# Side-chain replacements in a minibinder against a bacterial dehydratase

A tryptophan set in a helix is the most distinctive residue of this site on a bacterial dehydratase. Around it lie a glutamate and a lysine, proline-containing loops and several arginines. The starting design was a 94-residue minibinder that faced this surface with its β-strands. All structures and binding effects described here were predicted by computation, and none was measured in a laboratory.

Target sequence: MCKPGRKGKKVKSFSSPDELLSERGSHLGYSRWIEIDQNRIDLFAEATGDSQWIHVDPQKASEGPFGMTIAHGYLTLSLTNHLLPEIFHVEGISMGINYGTDRVRFPSPVTVGSSVRLGAELLDVTEIEGGVQTVIRLTVEIEGGERPACVVDSLSRFIW

Starting binder sequence: LKRSGNGLNHLRLELKKGNASAIGWIKKEGDKYEVIVWISSFSENGEVEVALYAHVILDSPDEVLEFFRDLARKYPVMREIFEEVVREVKRARQ

Predicted complex (target, then binder):
Amino acid sequence: MCKPGRKGKKVKSFSSPDELLSERGSHLGYSRWIEIDQNRIDLFAEATGDSQWIHVDPQKASEGPFGMTIAHGYLTLSLTNHLLPEIFHVEGISMGINYGTDRVRFPSPVTVGSSVRLGAELLDVTEIEGGVQTVIRLTVEIEGGERPACVVDSLSRFIW
Amino acid sequence: LKRSGNGLNHLRLELKKGNASAIGWIKKEGDKYEVIVWISSFSENGEVEVALYAHVILDSPDEVLEFFRDLARKYPVMREIFEEVVREVKRARQ
């Protein structure tokens, strides 16, 4: 849950297409920090079949290029849906559609035990029939790191 | 750049130049060479220009050299880092 001693941040709320359009270009905020432990990495490896030693063999990884096991890049991407509701939500919609992504990049590995958080920037909002389409740049930051774990331009549609 | 072990038996890579970074290793495993590298580069504006993870098994030191020369050709913004890797591989062969 939340780390000890921290209050939750206010989640941004949008209740109309016009509110999203007016916020075009703004940064929407950040999620909490979440620790990526070995158990989470192992579960992801089992679920996807990606059991490369850099992810799942702590003994071999301790002597490897990263000094310990690392999370899969796709695990960091997958966490964005878990964390995004902590940043904003859209009220009153009949449908929220995960329309996909444009670019996904994984600039930095995430070593086991690291904490990550999600940041969201509303790059673009365009009108469509019945609602809007958004382009949101999602950045998975690593606590104490200089470079993010993942940068993705996520496309969503919100229909009223 | 940090080295570990003798020559190409174990060469650890940790290179930073400006907004570009490469982390990884080249390790001889039997008659093969395992190359693991994670690279990234950002523009002056903070945009991700390059982000790549590679894990390959190569048959010879010449293939290791060509692998990094190919990366230098494919990713010009990272050329200086990959050319430094090539120089380090050449040194480690001697």

Each mutant was made from, and compared with, the best design at that point, called the parent. Replacements were always in the binder.

## The W53 pocket and the binder's periphery

The first mutant combined N19D and I36V. Binder N19, in a loop, had only grazed target R147, while I36, on strand 4, had packed against target W53, P65 and F66. The predicted effect was strongly negative. No reliable bound arrangement emerged, so the new contacts were unknown. Valine may have been too short to fill this hydrophobic pocket, although N19D could also have contributed.

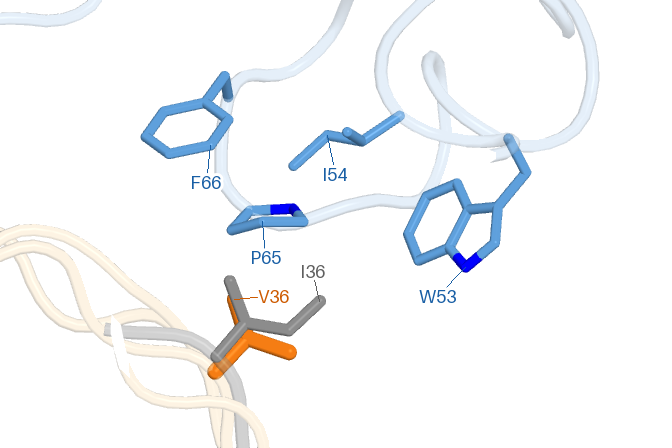
I36V beside target W53, I54, P65 and F66, with the old side chain in gray, the new one in orange and target residues in blue. Dashes in these pictures mark polar contacts in a single prediction; the text counts only contacts that most of the models share.

R91K altered a position in the binder's second helix that had no persistent contact with the target. Predicted binding was essentially unchanged, and the parent was retained. Lysine made no steady contact either, as might be expected of an exchange that preserves charge away from the interface.

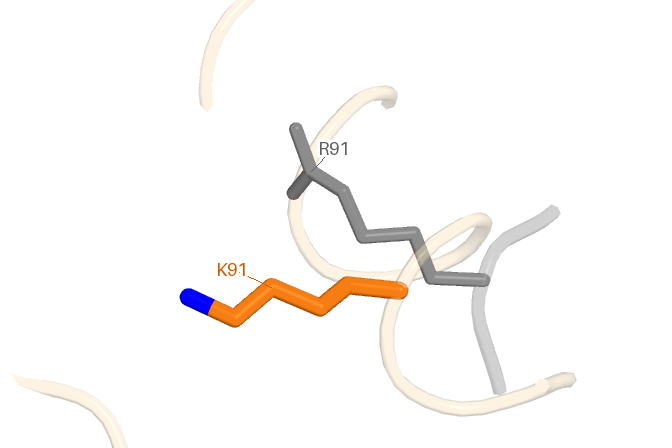
R91K, with no target residue near enough to be drawn.

G24Y was paired with I36E. Binder G24, on strand 3, had lain at the very edge of target P65, and I36 had rested on W53, P65 and F66. This mutant was expected to be a much weaker binder. It could not be placed on the target with confidence. A carboxylate among nonpolar rings would be costly, and a tyrosine might not fit where glycine had been, but the two effects were not separated.

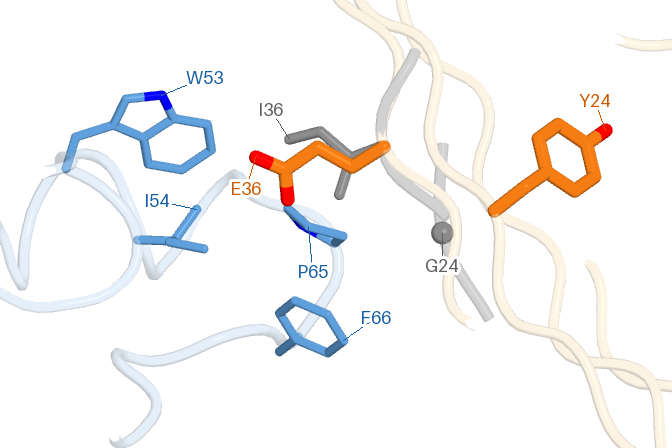
I36E and G24Y near target W53, I54, P65 and F66.

## Strand 5 and the R105–P107 segment

A51I enlarged a strand 5 residue that had packed against target R105. The mutant came out ahead in the prediction and became the parent. I51 reached target F106 and P107, suggesting a benefit from added nonpolar contact. The interface also shifted elsewhere: binder H10 and W25 gained hydrogen bonds to the backbone of target E63, while R12 lost its bond to target G64, I36 left F66 and W38 left I70.

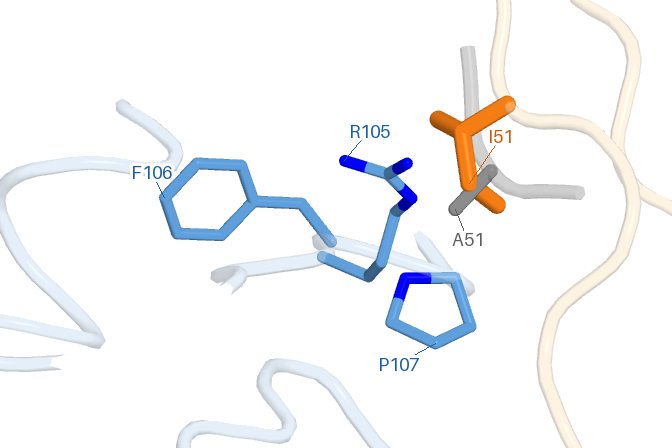
A51I next to target R105, F106 and P107.

Farther along that strand, A54F replaced an alanine with no lasting target contact. The mutant was predicted to bind far more weakly and was discarded. No dependable complex was obtained. Interface contacts did not explain this; the large ring may have disturbed the binder's own packing.

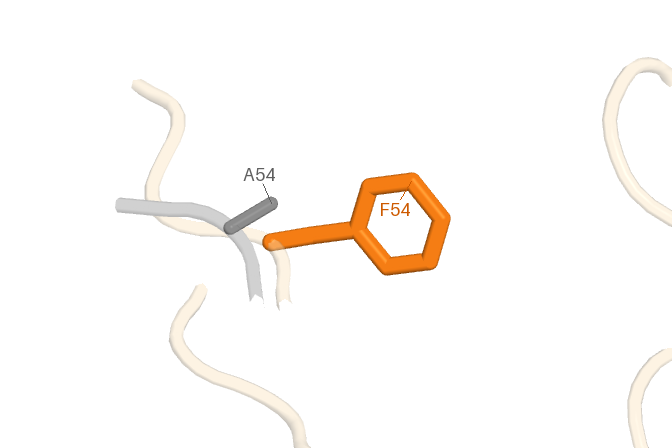
A54F, with no target residue close enough to appear.

## Polar contacts around K60 and E63

N19I and K27I were introduced together. In the parent, binder N19 had formed a backbone hydrogen bond to target R147, and K27, on strand 3, a salt bridge with target E63. The pair came out far behind in the prediction, which gave no trustworthy binding mode. Isoleucine cannot pair with a carboxylate, so loss of the salt bridge was a plausible cause, though the loop replacement may have shared the blame.

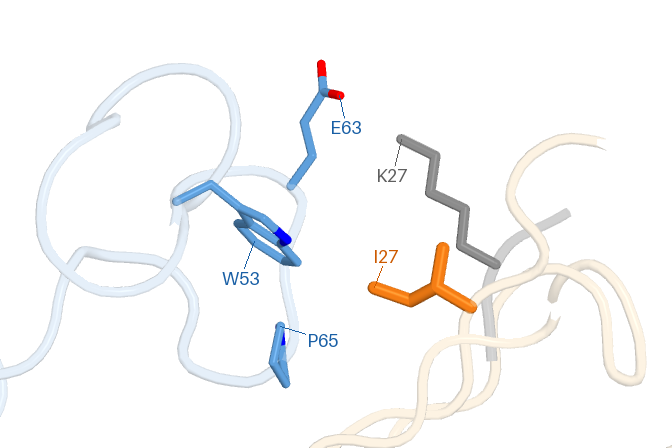
K27I near target W53, E63 and P65.

E34Q removed the charge from a strand 4 glutamate that had packed against and hydrogen-bonded to target W53 and formed a salt bridge with target K60. Although the replacement was conservative, its predicted effect was strongly negative. Q34 only brushed these partners, and binder Y53 lost contact with target I54. Glutamine is similar in size, so the carboxylate itself probably mattered, as both a charge and a strong hydrogen-bond acceptor.

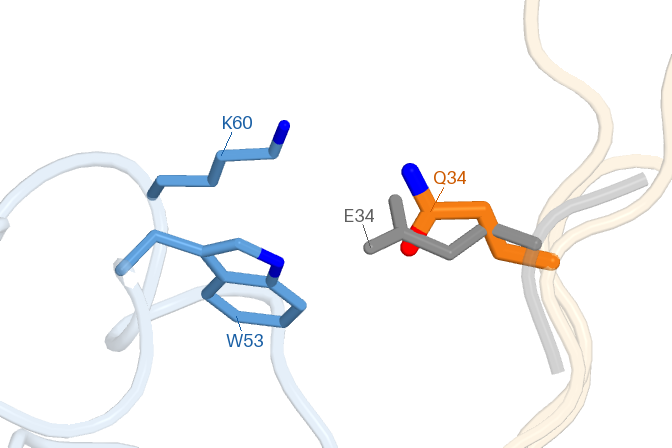
E34Q beside target W53 and K60.

## The arginine-rich flank and the F66 loop

V50D and L52E put acids at strand 5 positions where neither original residue had steadily touched the target. This mutant was expected to be a stronger binder, and both replacements were carried forward. Neither new side chain made a persistent contact, but binder E47 recovered a salt bridge with target R137 seen in the starting design, while binder Y53 lost its packing on target I54. Added negative charge may have suited the target's arginines at a distance; the contacts offered no direct explanation.

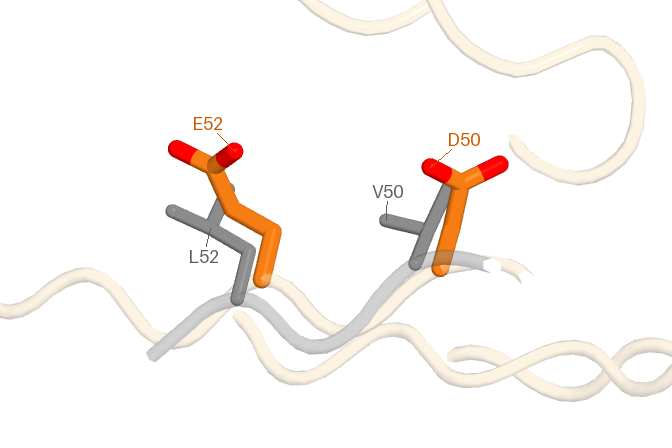
V50D and L52E, with no target residue within drawing range.

On strand 3, I23G was combined with K27R. Binder I23 had packed against target F66, and K27 had paired with target E63. Much weaker binding was predicted. R27 preserved the salt bridge, whereas G23 made no steady contact, and binder W38 shifted from target P107, S108 and P109 toward P65. Removing the isoleucine seemed the likelier cause, since glycine offers no side chain and tends to destabilize strands, but it was not tested alone.

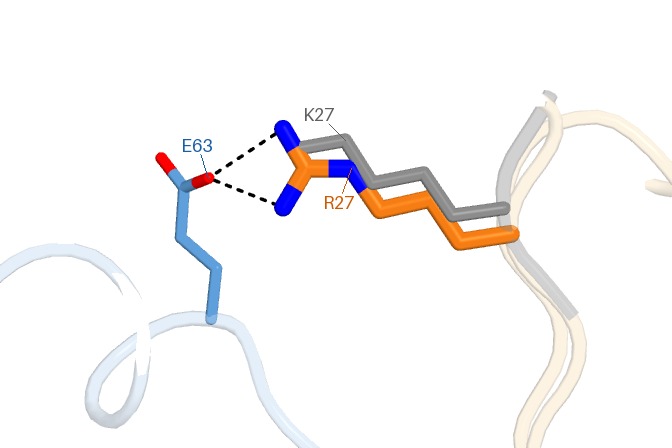
K27R next to target E63.

The next mutant carried S41E and I51A, the latter restoring the starting residue. Binder S41, on strand 4, had skimmed target R147, and I51 had packed on R105, F106 and P107. The predicted effect was positive, making this the new parent. E41 had no steady partner, and A51 touched only R105. However, binder W38 gained packing on target F106, V48 on target V151, and D50 formed a salt bridge with R105, while N19 lost its bond to R147. The smaller alanine may have let neighboring residues settle in this more acidic background, or the added charge may have helped.

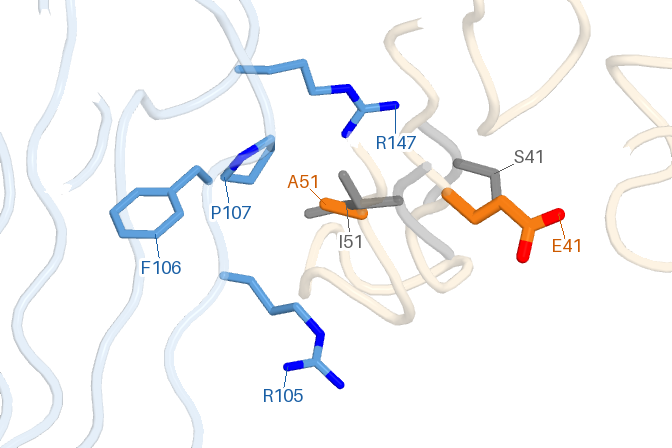
I51A and S41E near target R105, F106, P107 and R147.

## Strands 2 and 4 around W53 and P65

E34Y and I36T changed neighboring side chains on strand 4. Binder E34 had hydrogen-bonded to and packed against target W53, and I36 had touched W53 and P65. The mutant fell far behind its parent in the prediction. Y34 made no lasting contact, T36 retained only P65, and binder H55 lost a hydrogen bond to target Q52. Both positions had thus released W53, which probably accounted for the decline.

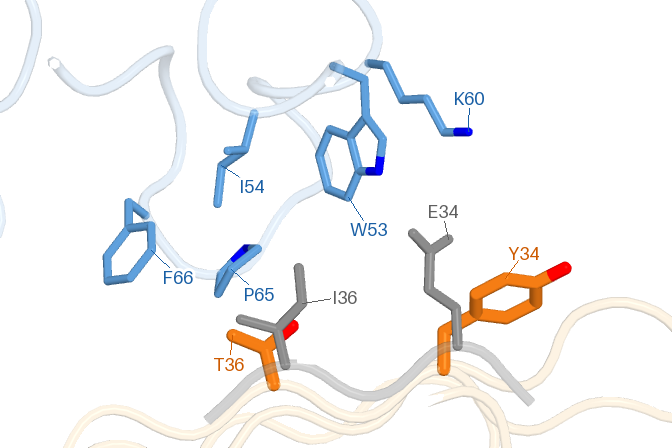
I36T and E34Y among target W53, I54, K60, P65 and F66.

R12E was then combined with E34Q. Binder R12, on strand 2, had donated a hydrogen bond to the backbone of target P65, and E34 had engaged W53. The result was expected to be a far weaker binder. Q34 kept its contacts with W53 this time, but E12 found no partner, and binder H10 and W25 lost their bonds to target E63 despite some new packing elsewhere. Glutamate cannot donate to a backbone carbonyl and might repel E63. Since E34Q alone had been unfavorable in an earlier parent, the cost of R12E remained uncertain.

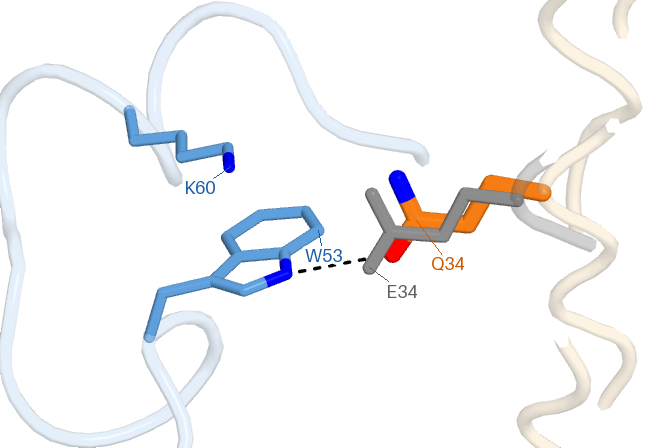
E34Q, from the mutant also carrying R12E, beside target W53 and K60.

E34N and S40Y replaced the glutamate bonded to target W53 and a strand 4 serine lying against target P107. The predicted effect was again strongly negative. N34 scarcely reached W53; Y40 still packed on P107, but binder W38 lost target F106. A new salt bridge between binder E29 and target K60 evidently did not compensate. The shorter, neutral asparagine, crowding by tyrosine, or both may have been responsible.

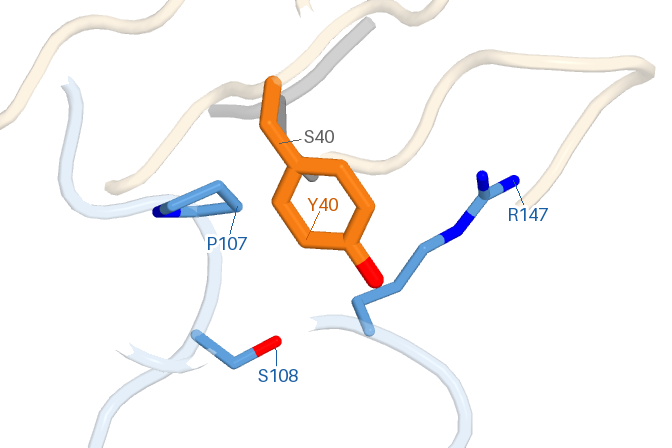
S40Y near target P107, S108 and R147.

Another mutant joined E34S with A51L, at binder positions that had contacted target W53 and R105, respectively. It was predicted to bind much more weakly. S34 had no steady contact, and L51 packed on P107 instead of R105. Binder S21 and S40 gained hydrogen bonds to target R147, but contacts with target Q52 and I54 disappeared, as did the packing of S40 on P107. Because a larger side chain at position 51 had once been favorable, loss of the glutamate was the more likely cause.

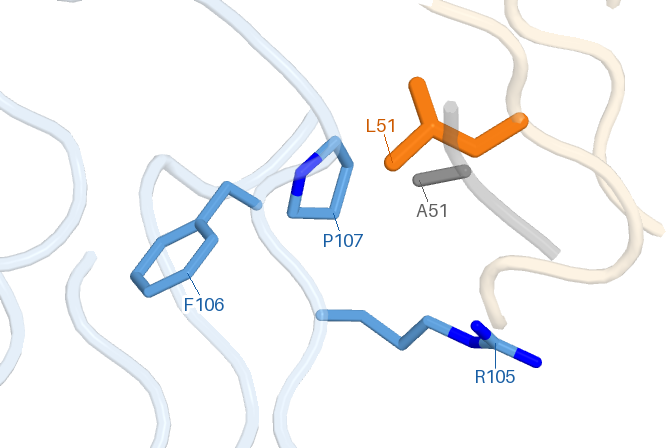
A51L next to target R105, F106 and P107.

H10R was tested with I36F. Binder H10, on strand 2, had packed against target E63 and hydrogen-bonded to its backbone, while I36 had contacted W53 and P65. This mutant came out behind in the prediction, by a plain but not large margin. F36 kept those partners and added target I54, whereas R10 hardly touched E63 and binder W25 lost its bond there. The pocket appeared to accommodate a larger hydrophobic group, so the weakened hold on E63 may have been the cost, though neither replacement was isolated.

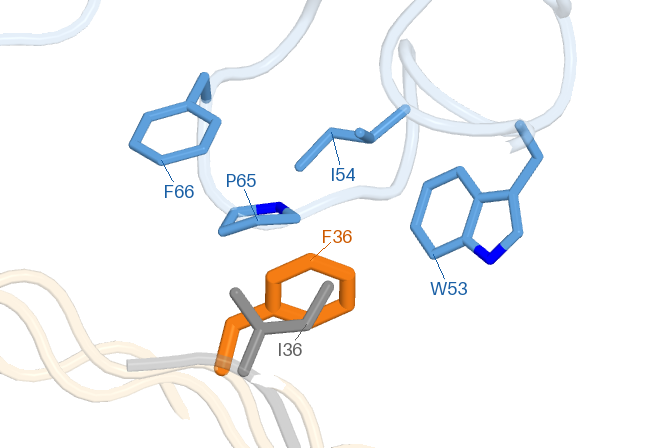
I36F against target W53, I54, P65 and F66.

## The interface as a whole

The best design was the S41E/I51A mutant, which differed from the starting binder by S41E, V50D and L52E. It was predicted to bind far more tightly than the start, with a confidently modelled interface.

Final binder sequence: LKRSGNGLNHLRLELKKGNASAIGWIKKEGDKYEVIVWISEFSENGEVEDAEYAHVILDSPDEVLEFFRDLARKYPVMREIFEEVVREVKRARQ

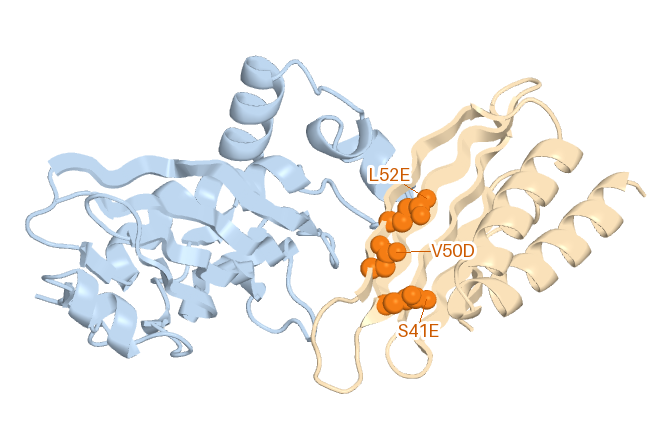
The final complex, with the target in pale blue, the binder in pale orange and side chains that differ from the start as orange spheres.

The predictions favored a hydrophobic center on the binder: W25 and I36 against target W53 and P65, I23 against F66, and W38 across F66 and F106–P109, where it also hydrogen-bonded to the backbone. Binder F42 and V48 extended this surface toward target P148 and V151. Of these positions, only 23 and 36 were varied, always alongside another replacement.

Around that center, the predictions favored glutamate at binder position 34 beside target W53, hydrogen-bond donors at 10 and 12 for the backbone of target E63 and P65, and a positive charge at 27 for the E63 side chain. Acids suited the arginine-rich flank, where binder E47 paired with target R137 and D50 with R105. The preferred size at position 51 appeared to depend on its surroundings. The changes to avoid, by these predictions, were neutral residues at 34, phenylalanine at 54 and, less certainly, smaller or polar side chains at 36 and glycine at 23.